Reshaping a minibinder against an Ap4A hydrolase

The starting design was a 94-residue minibinder that laid three strands and a loop against a largely helical face of its target, a diadenosine tetraphosphate (Ap4A) hydrolase of the HIT family from Gammaproteobacteria.

Target sequence: MKSTVDSRLEADSHALFDWKNCHLRLHKNASLPWLIIIPHTDEIEFCDLNHQLQREITAISHVIGRHFKSACGAEKINFAAIGNVVQQLHIHVIGRHRNDPLWPDVVWGNVLPDQTYHPDKLTAISATFKNLLATES

Starting binder sequence: MEKTEEELEKELEEKLKEILEALEKNEDVEEVAKELAKIFAEYLKAKGDKSPSGIEYLRFKIKGNIVILGGTLMKNKKGEPVVNFAIVIEPEEN

Structure prediction before any mutation:
């Protein structure tokens, strides 16, 4: 069953596409490589998902993380699901490096530079990531 | 003699025109797409990789269509550089 994305997640991110049983979204702040995976589920915890859905999430994060390392200069990948405010299960995959605006702090509770994506860039990101996932699967 | 970004963009536009013509004629685009990929790899190398997304794009207007060419450099299993790319073609409104 397709789940509706929480309005607060929609406010903070751009929709890219659905891949198998997940929504894939791009965080609106363009200063860090930052994708969000939202599985089609009513479960609010990763540990409560069936193994197939867990594997789908980890397969997507594998492609994202390797792309961030190879093409975005990421030295570390932050992989996190917090959910204290927005309970809908959503997994962040964030590329980090020693000179990024917040290093060594986490992105939660901190302010990033106000940078945004051009619509054509969003189109390119969406189409190219879809091909990356298709190639890696 | 190295090609400029502008020269490479022009070559990309010409290859995209060839692809659109082949699609209109229901012809095979494999050879032209391979040539496009090589030119796009050169373009991406020349442009650098300063974007946080790791994905770069070009926008063209071709025969009443908006064409977005997006892509990223990556490496194959042998460590050789390849390009993963997508072409998005939409009719121009009106």
């Amino acid at each position: 069953m397709k789940s509706t994305v929480d309005s607060r997640l929609e406010a903070d991110s751009h929709a890219l596409f659905d891949w198998k049983n997940c929504h894939l979204r791009l965080h609106k702040n363009a200063s860090l490589p930052w994708l969000i995976i939202i599985p089609h589920t009513d479960e609010i915890e990763f540990c409560d998902l069936n193994h197939q859905l867990q594997r789908e999430i980890t397969a997507i994060s594998h492609v994202i993380g390797r792309h961030f390392k190879s093409a975005c200069g990421a030295e570390k990948i932050n992989f996190a699901a917090i959910g204290n405010v927005v309970q809908q299960l959503h997994i962040h995959v964030i590329g980090r490096h020693r000179n990024d605006p917040l290093w060594p702090d986490v992105v939660w509770g901190n302010v990033l530079p106000d940078q945004t994506y051009h619509p054509d860039k969003l189109t390119a990101i969406s189409a190219t990531f879809k091909n990356l996932l298709a190639t890696e699967s | 003699m190295e090609k400029t970004e502008e020269e490479l963009e022009k070559e990309l536009e010409e290859k995209l025109k060839e692809i659109l013509e082949a699609l209109e004629k229901n012809e095979d685009v494999e050879e032209v797409a391979k040539e496009l990929a090589k030119i796009f790899a050169e373009y991406l190398k020349a442009k650098g990789d300063k974007s946080p997304s790791g994905i770069e794009y070009l926008r063209f207007k071709i025969k009443g269509n908006i064409v977005i060419l997006g892509g990223t450099l990556m490496k194959n299993k042998k460590g050789e550089p390849v390009v993963n790319f997508a072409i998005v073609i939409e009719p121009e409104e009106n």

The binder's strands crossed the target helix that runs from Asp120 past Thr135, with salt bridges to its Asp120 and Lys121. The binder's loop, residues 51 to 55, lay between that helix and the target's Pro33 and His67.

All structures and binding effects here were computed, not measured. Each round altered the current lead, the best design so far, and substitutions were carried forward only if the variant beat it.

Round 1. E56Y replaced a glutamate paired with the target's Lys121, and A86D an alanine resting on its Ala127. Binding was predicted to weaken sharply, and the model could not place the binder reliably. Burying a charge against alanine may have been costly, though neither substitution was tested alone.

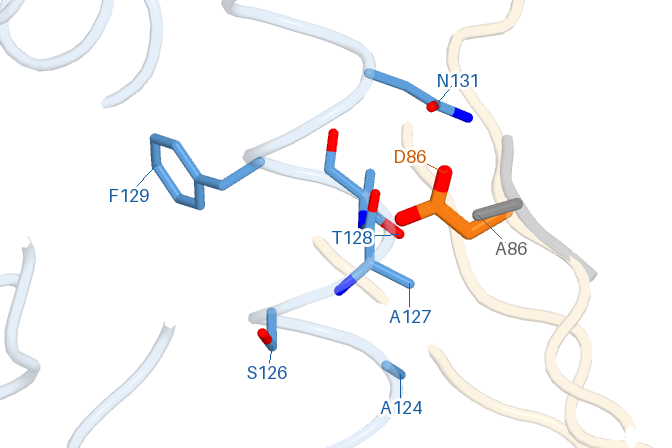
A86D near the target's Ala127, with the variant laid onto the earlier pose (old side chain gray, new one orange, target residues blue). Throughout, dashed lines are the polar contacts of just the one model drawn; the text goes by what most predictions agree on, which may be fewer bonds.

Round 2. N84V changed an asparagine that touched the target's Asn131 and Leu132 and hydrogen-bonded to its Thr135. Predicted binding stayed about level. Valine kept the first two contacts without the hydrogen bond, and the binder's Glu56 lost its salt bridge, suggesting that neither polar link was essential.

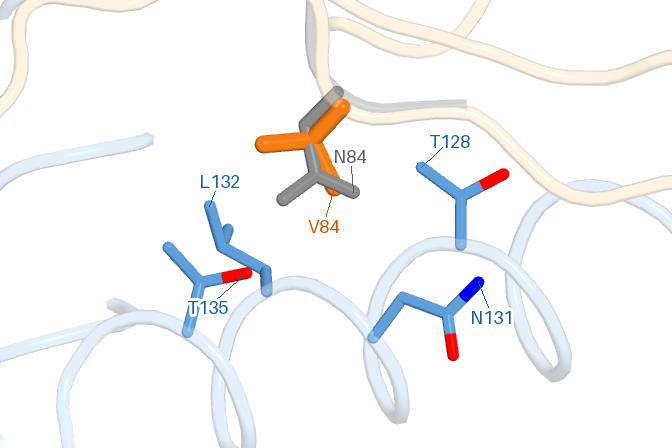
N84V beside the target's Asn131, Leu132 and Thr135.

Round 3. S53M replaced a loop serine that touched the target's Ile125 and made a backbone hydrogen bond to its His67. This was predicted to strengthen binding, and the variant became the current lead. Methionine kept both interactions and also reached the target's Leu26, Pro33, Leu35, Phe68, Tyr117 and Phe129. Its long, flexible side chain probably filled a hydrophobic pocket that serine had left mostly empty.

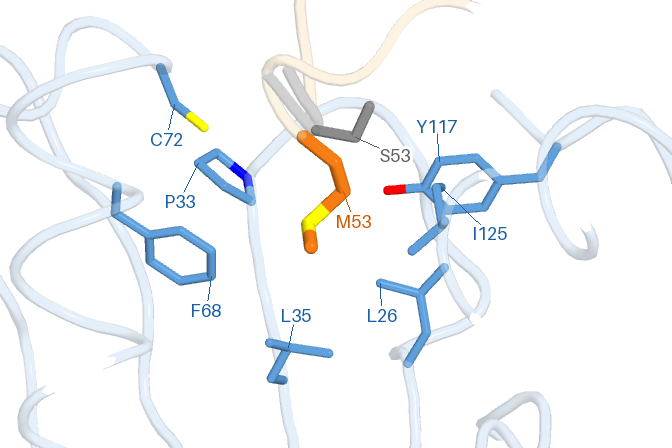
S53M among the target's Leu26, Pro33, Leu35, Phe68, Tyr117 and Ile125.

Round 4. I68F altered a middle-strand isoleucine lying against the target's Asp120, Thr123 and Ala124. The result was a large predicted weakening of binding. Phenylalanine missed Ala124, and the backbone hydrogen bond from the binder's Gly70 to the target's Thr128 disappeared. The ring may have propped the strand away from the helix.

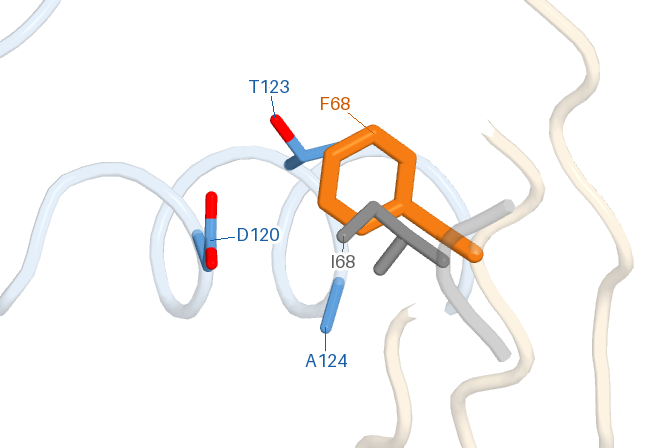
I68F against the target's Asp120, Thr123 and Ala124.

Round 5. P52L replaced a proline nestled against the target's Ala30, Leu32 and Pro33, while Y57R replaced a tyrosine covering its Asp120, Lys121 and Ala124. Together they were predicted to weaken binding severely. No dependable arrangement emerged, so a looser loop and a positive charge beside the target's Lys121 were only possible explanations.

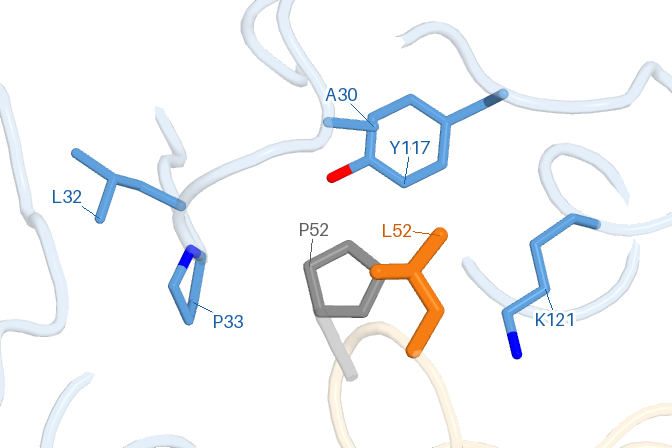
P52L near the target's Ala30, Leu32 and Pro33.

Round 6. E56Q neutralized the partner of the target's Lys121, and F85M changed a residue whose backbone hydrogen-bonded to the target's Asn131. Binding was predicted to remain much the same. Glutamine made no lasting contact, again suggesting a dispensable salt bridge. Methionine kept the hydrogen bond, which involved only its main chain.

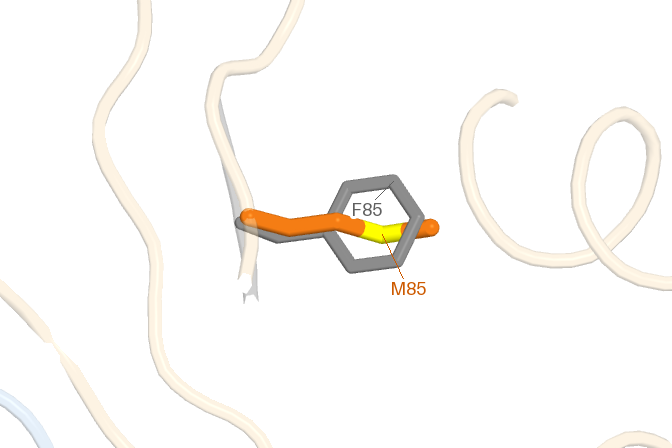
F85M, with no target residue close enough to be drawn.

Round 7. R59Q removed an arginine paired with the target's Asp120, and G71P replaced a glycine that only grazed its Thr128. Predicted binding weakened greatly, leaving the binder's placement uncertain. Proline lacks the backbone NH used in strand pairing and could have distorted the sheet, but the lost charge might also have mattered.

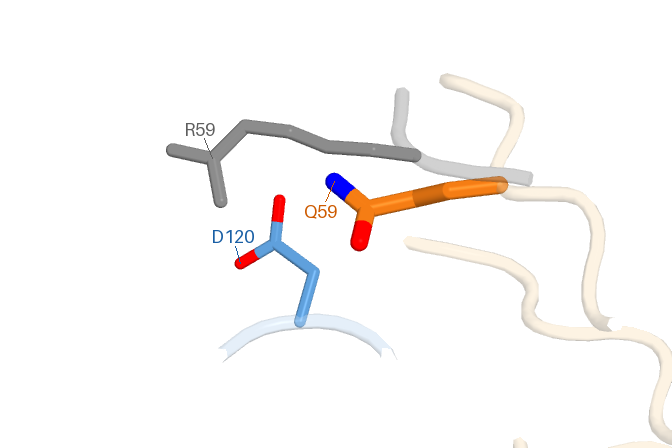
R59Q near the target's Asp120.

Round 8. M53T shortened the methionine in the target's hydrophobic pocket, which was predicted to weaken binding substantially. Threonine kept the backbone bond to the target's His67 but no longer reached its Pro33, Leu35 or Phe68. It was probably too short to fill the space.

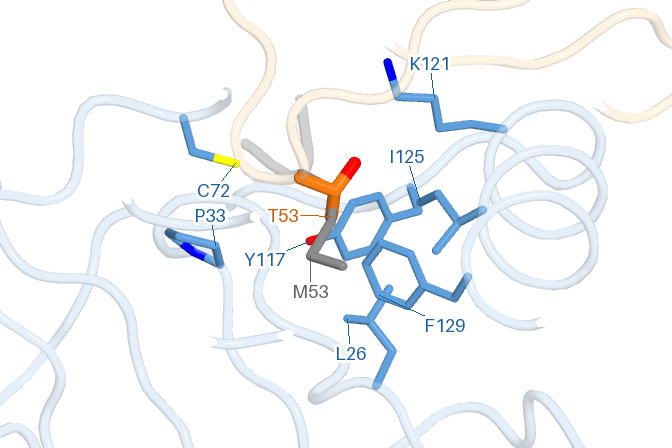
M53T near the target's Leu26, Tyr117, Ile125 and Phe129.

Round 9. G71I enlarged the glycine skimming the target's Thr128, and V88T put a hydroxyl on the side chain touching its Thr123. The pair was predicted to weaken binding considerably. Threonine held its contact, isoleucine found no stable partner, and the binder's Gly70 lost its bond to the target's Thr128. The strand may have shifted, though either substitution could have been responsible.

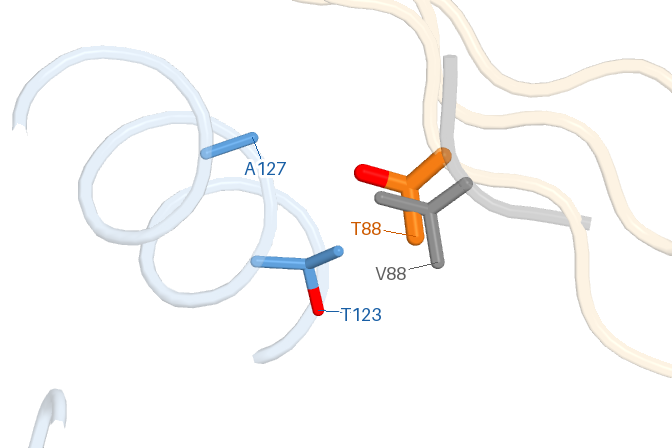
V88T beside the target's Thr123 and Ala127.

Round 10. R59K exchanged the arginine paired with the target's Asp120, and I68L the isoleucine against its Asp120, Thr123 and Ala124. Little change in binding was predicted. Lysine preserved the salt bridge. Leucine missed Ala124 just as phenylalanine had, so ring bulk seemed a better explanation for round 4 than that missing contact.

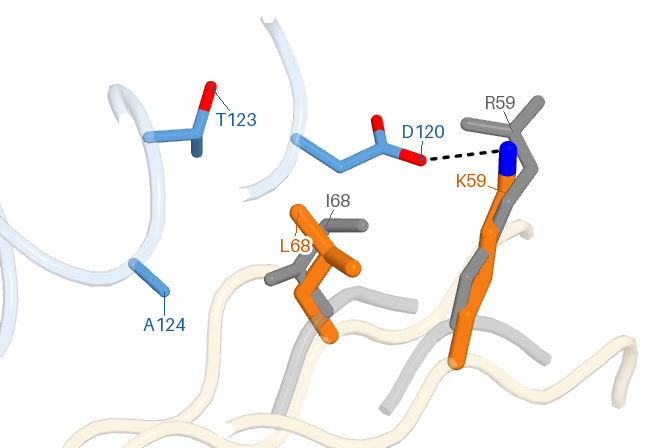
I68L and R59K by the target's Asp120, Thr123 and Ala124.

Round 11. Y57N shrank the tyrosine over the target's Asp120, Lys121 and Ala124, while R59Y replaced the arginine paired with Asp120. Binding was predicted to weaken markedly. Asparagine hydrogen-bonded to the target's Lys121 but left Asp120, which the new tyrosine touched without a salt bridge. Reduced coverage and lost charge pairing were both plausible causes.

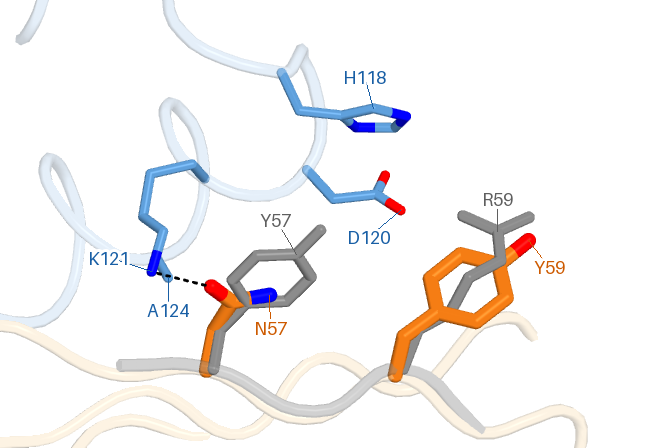
Y57N and R59Y around the target's Asp120, Lys121 and Ala124.

Round 12. S51I changed a serine then only brushing the target's Lys121, and T72V a threonine against its His67 and Leu132. These were predicted to weaken binding. Both new residues kept the old contacts, and although the binder's Met53 slipped off the target's Phe129, the contacts offered no clear explanation.

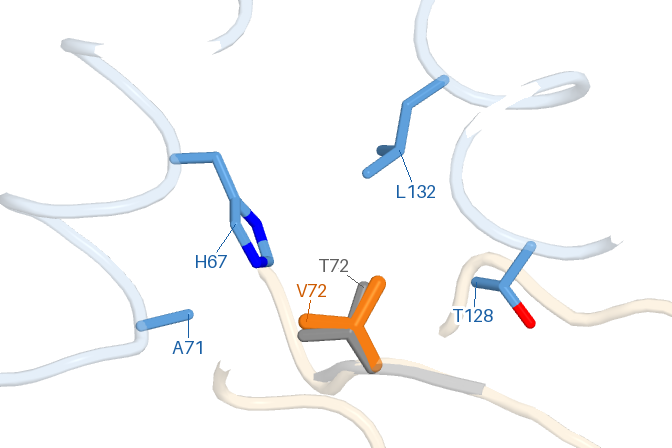
T72V near the target's His67 and Leu132.

Round 13. G54Y added a ring to a loop glycine in faint contact with the target's His67, Ala71 and Cys72. A steep weakening of binding was predicted. Tyrosine settled against the latter two, but the binder's Met53 lost both its contact with the target's Leu35 and its backbone bond to His67. The extra bulk probably displaced the loop.

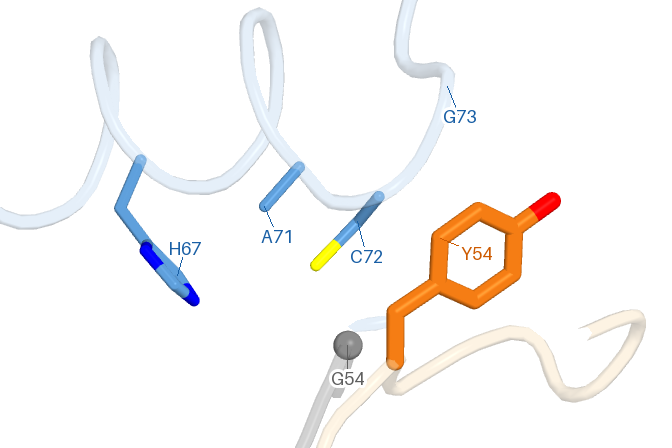
G54Y beside the target's His67, Ala71 and Cys72.

Round 14. M53L put a branched side chain in place of the methionine filling the target's pocket. Binding was predicted to weaken greatly. Leucine retained every pocket contact except the target's Leu35, while the binder's Gly70 lost its bond to the target's Thr128. Reach and shape apparently mattered as well as hydrophobicity.

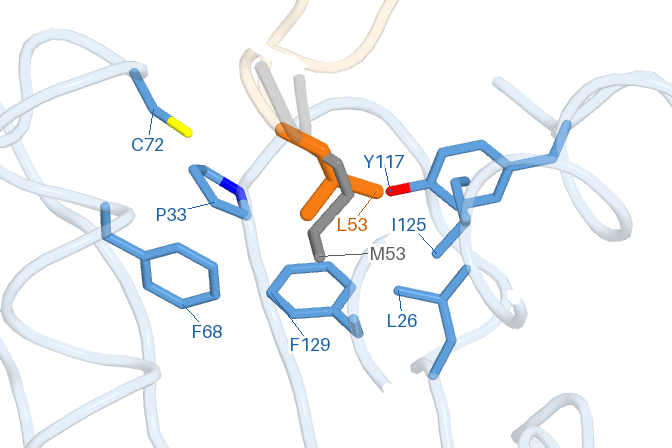
M53L among the target's Leu26, Pro33, Phe68, Tyr117 and Ile125.

Round 15. M53F replaced the same methionine, and I55Q an isoleucine lying on the target's Ala124, Ile125 and Thr128. The combination was predicted to weaken binding severely, and the model settled on no trustworthy complex. A rigid ring may have fitted the pocket poorly, or glutamine may have been too polar for the neighboring surface.

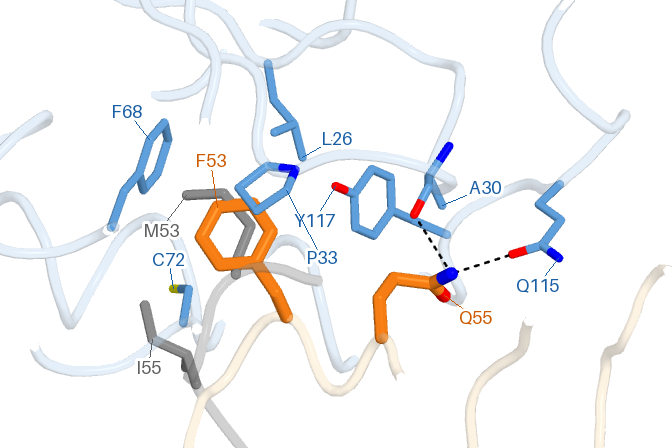
M53F and I55Q, with target residues including Leu26, Pro33, Phe68 and Tyr117.

Round 16. I68W replaced the isoleucine against the target's Asp120, Thr123 and Ala124, and F85W the phenylalanine whose backbone bonded to its Asn131. Predicted binding weakened drastically, with no reliable docking. Crowding at binder position 68 would agree with round 4, but the second tryptophan could also have contributed.

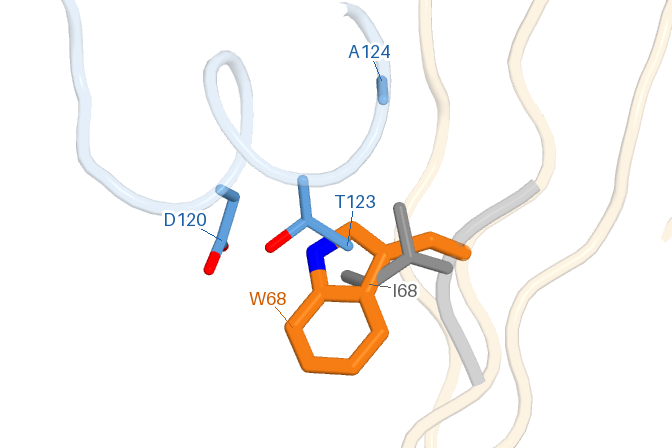
I68W near the target's Asp120, Thr123 and Ala124.

Round 17. K47L changed a lysine in the binder's second helix that had no lasting target contact, and N84V the asparagine touching the target's Asn131 and Leu132. The pair was predicted to strengthen binding and became the current lead. Leucine stayed clear of the target and valine kept the existing contacts, so the contacts did not explain the gain. N84V alone had been neutral, but on an earlier design, which left the credit unresolved.

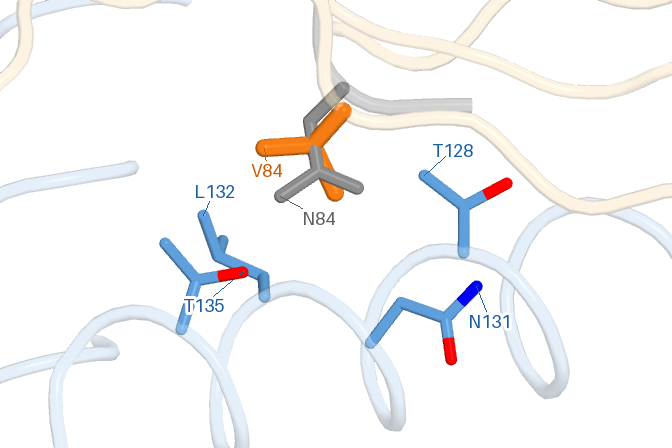
N84V near the target's Thr128, Asn131 and Leu132.

That variant, carrying K47L, S53M and N84V, was the best overall. It had a confidently modelled interface and was predicted to bind far more strongly than the starting design.

Final binder sequence: MEKTEEELEKELEEKLKEILEALEKNEDVEEVAKELAKIFAEYLKALGDKSPMGIEYLRFKIKGNIVILGGTLMKNKKGEPVVVFAIVIEPEEN

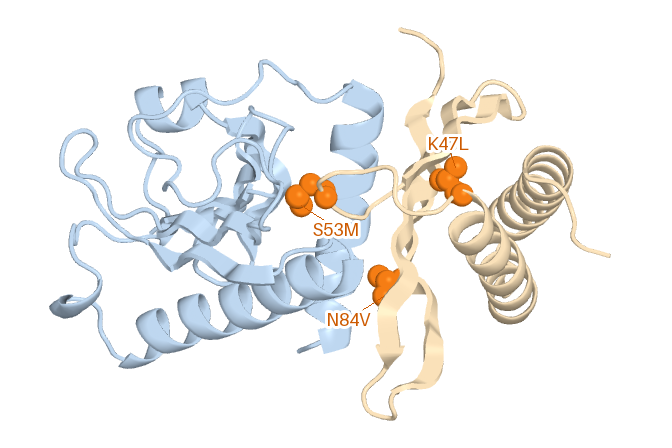
The final complex, with the target pale blue, the binder pale orange and side chains that differ from the start as orange spheres.

For this target, the predictions favored above all a long, flexible hydrophobic side chain at binder position 53. Methionine reached the target's Leu35, whereas serine, threonine and leucine did not and fared worse. Nearby, the best design kept the binder's Gly54 small and its Ile55 against the target helix.

Along the binder's strands, the predictions favored a medium aliphatic residue at 68 and an intact backbone bond from Gly70 to the target's Thr128. They also leaned toward tyrosine at 57, a positive charge at 59 facing the target's Asp120, and small residues at 71 and 86, although that evidence came from paired substitutions. Binder positions 56, 84 and 85 tolerated some change, and Leu47 with Val84 was favored as a pair. The changes to avoid were rings at binder positions 54 and 68, and shorter or branched replacements for Met53.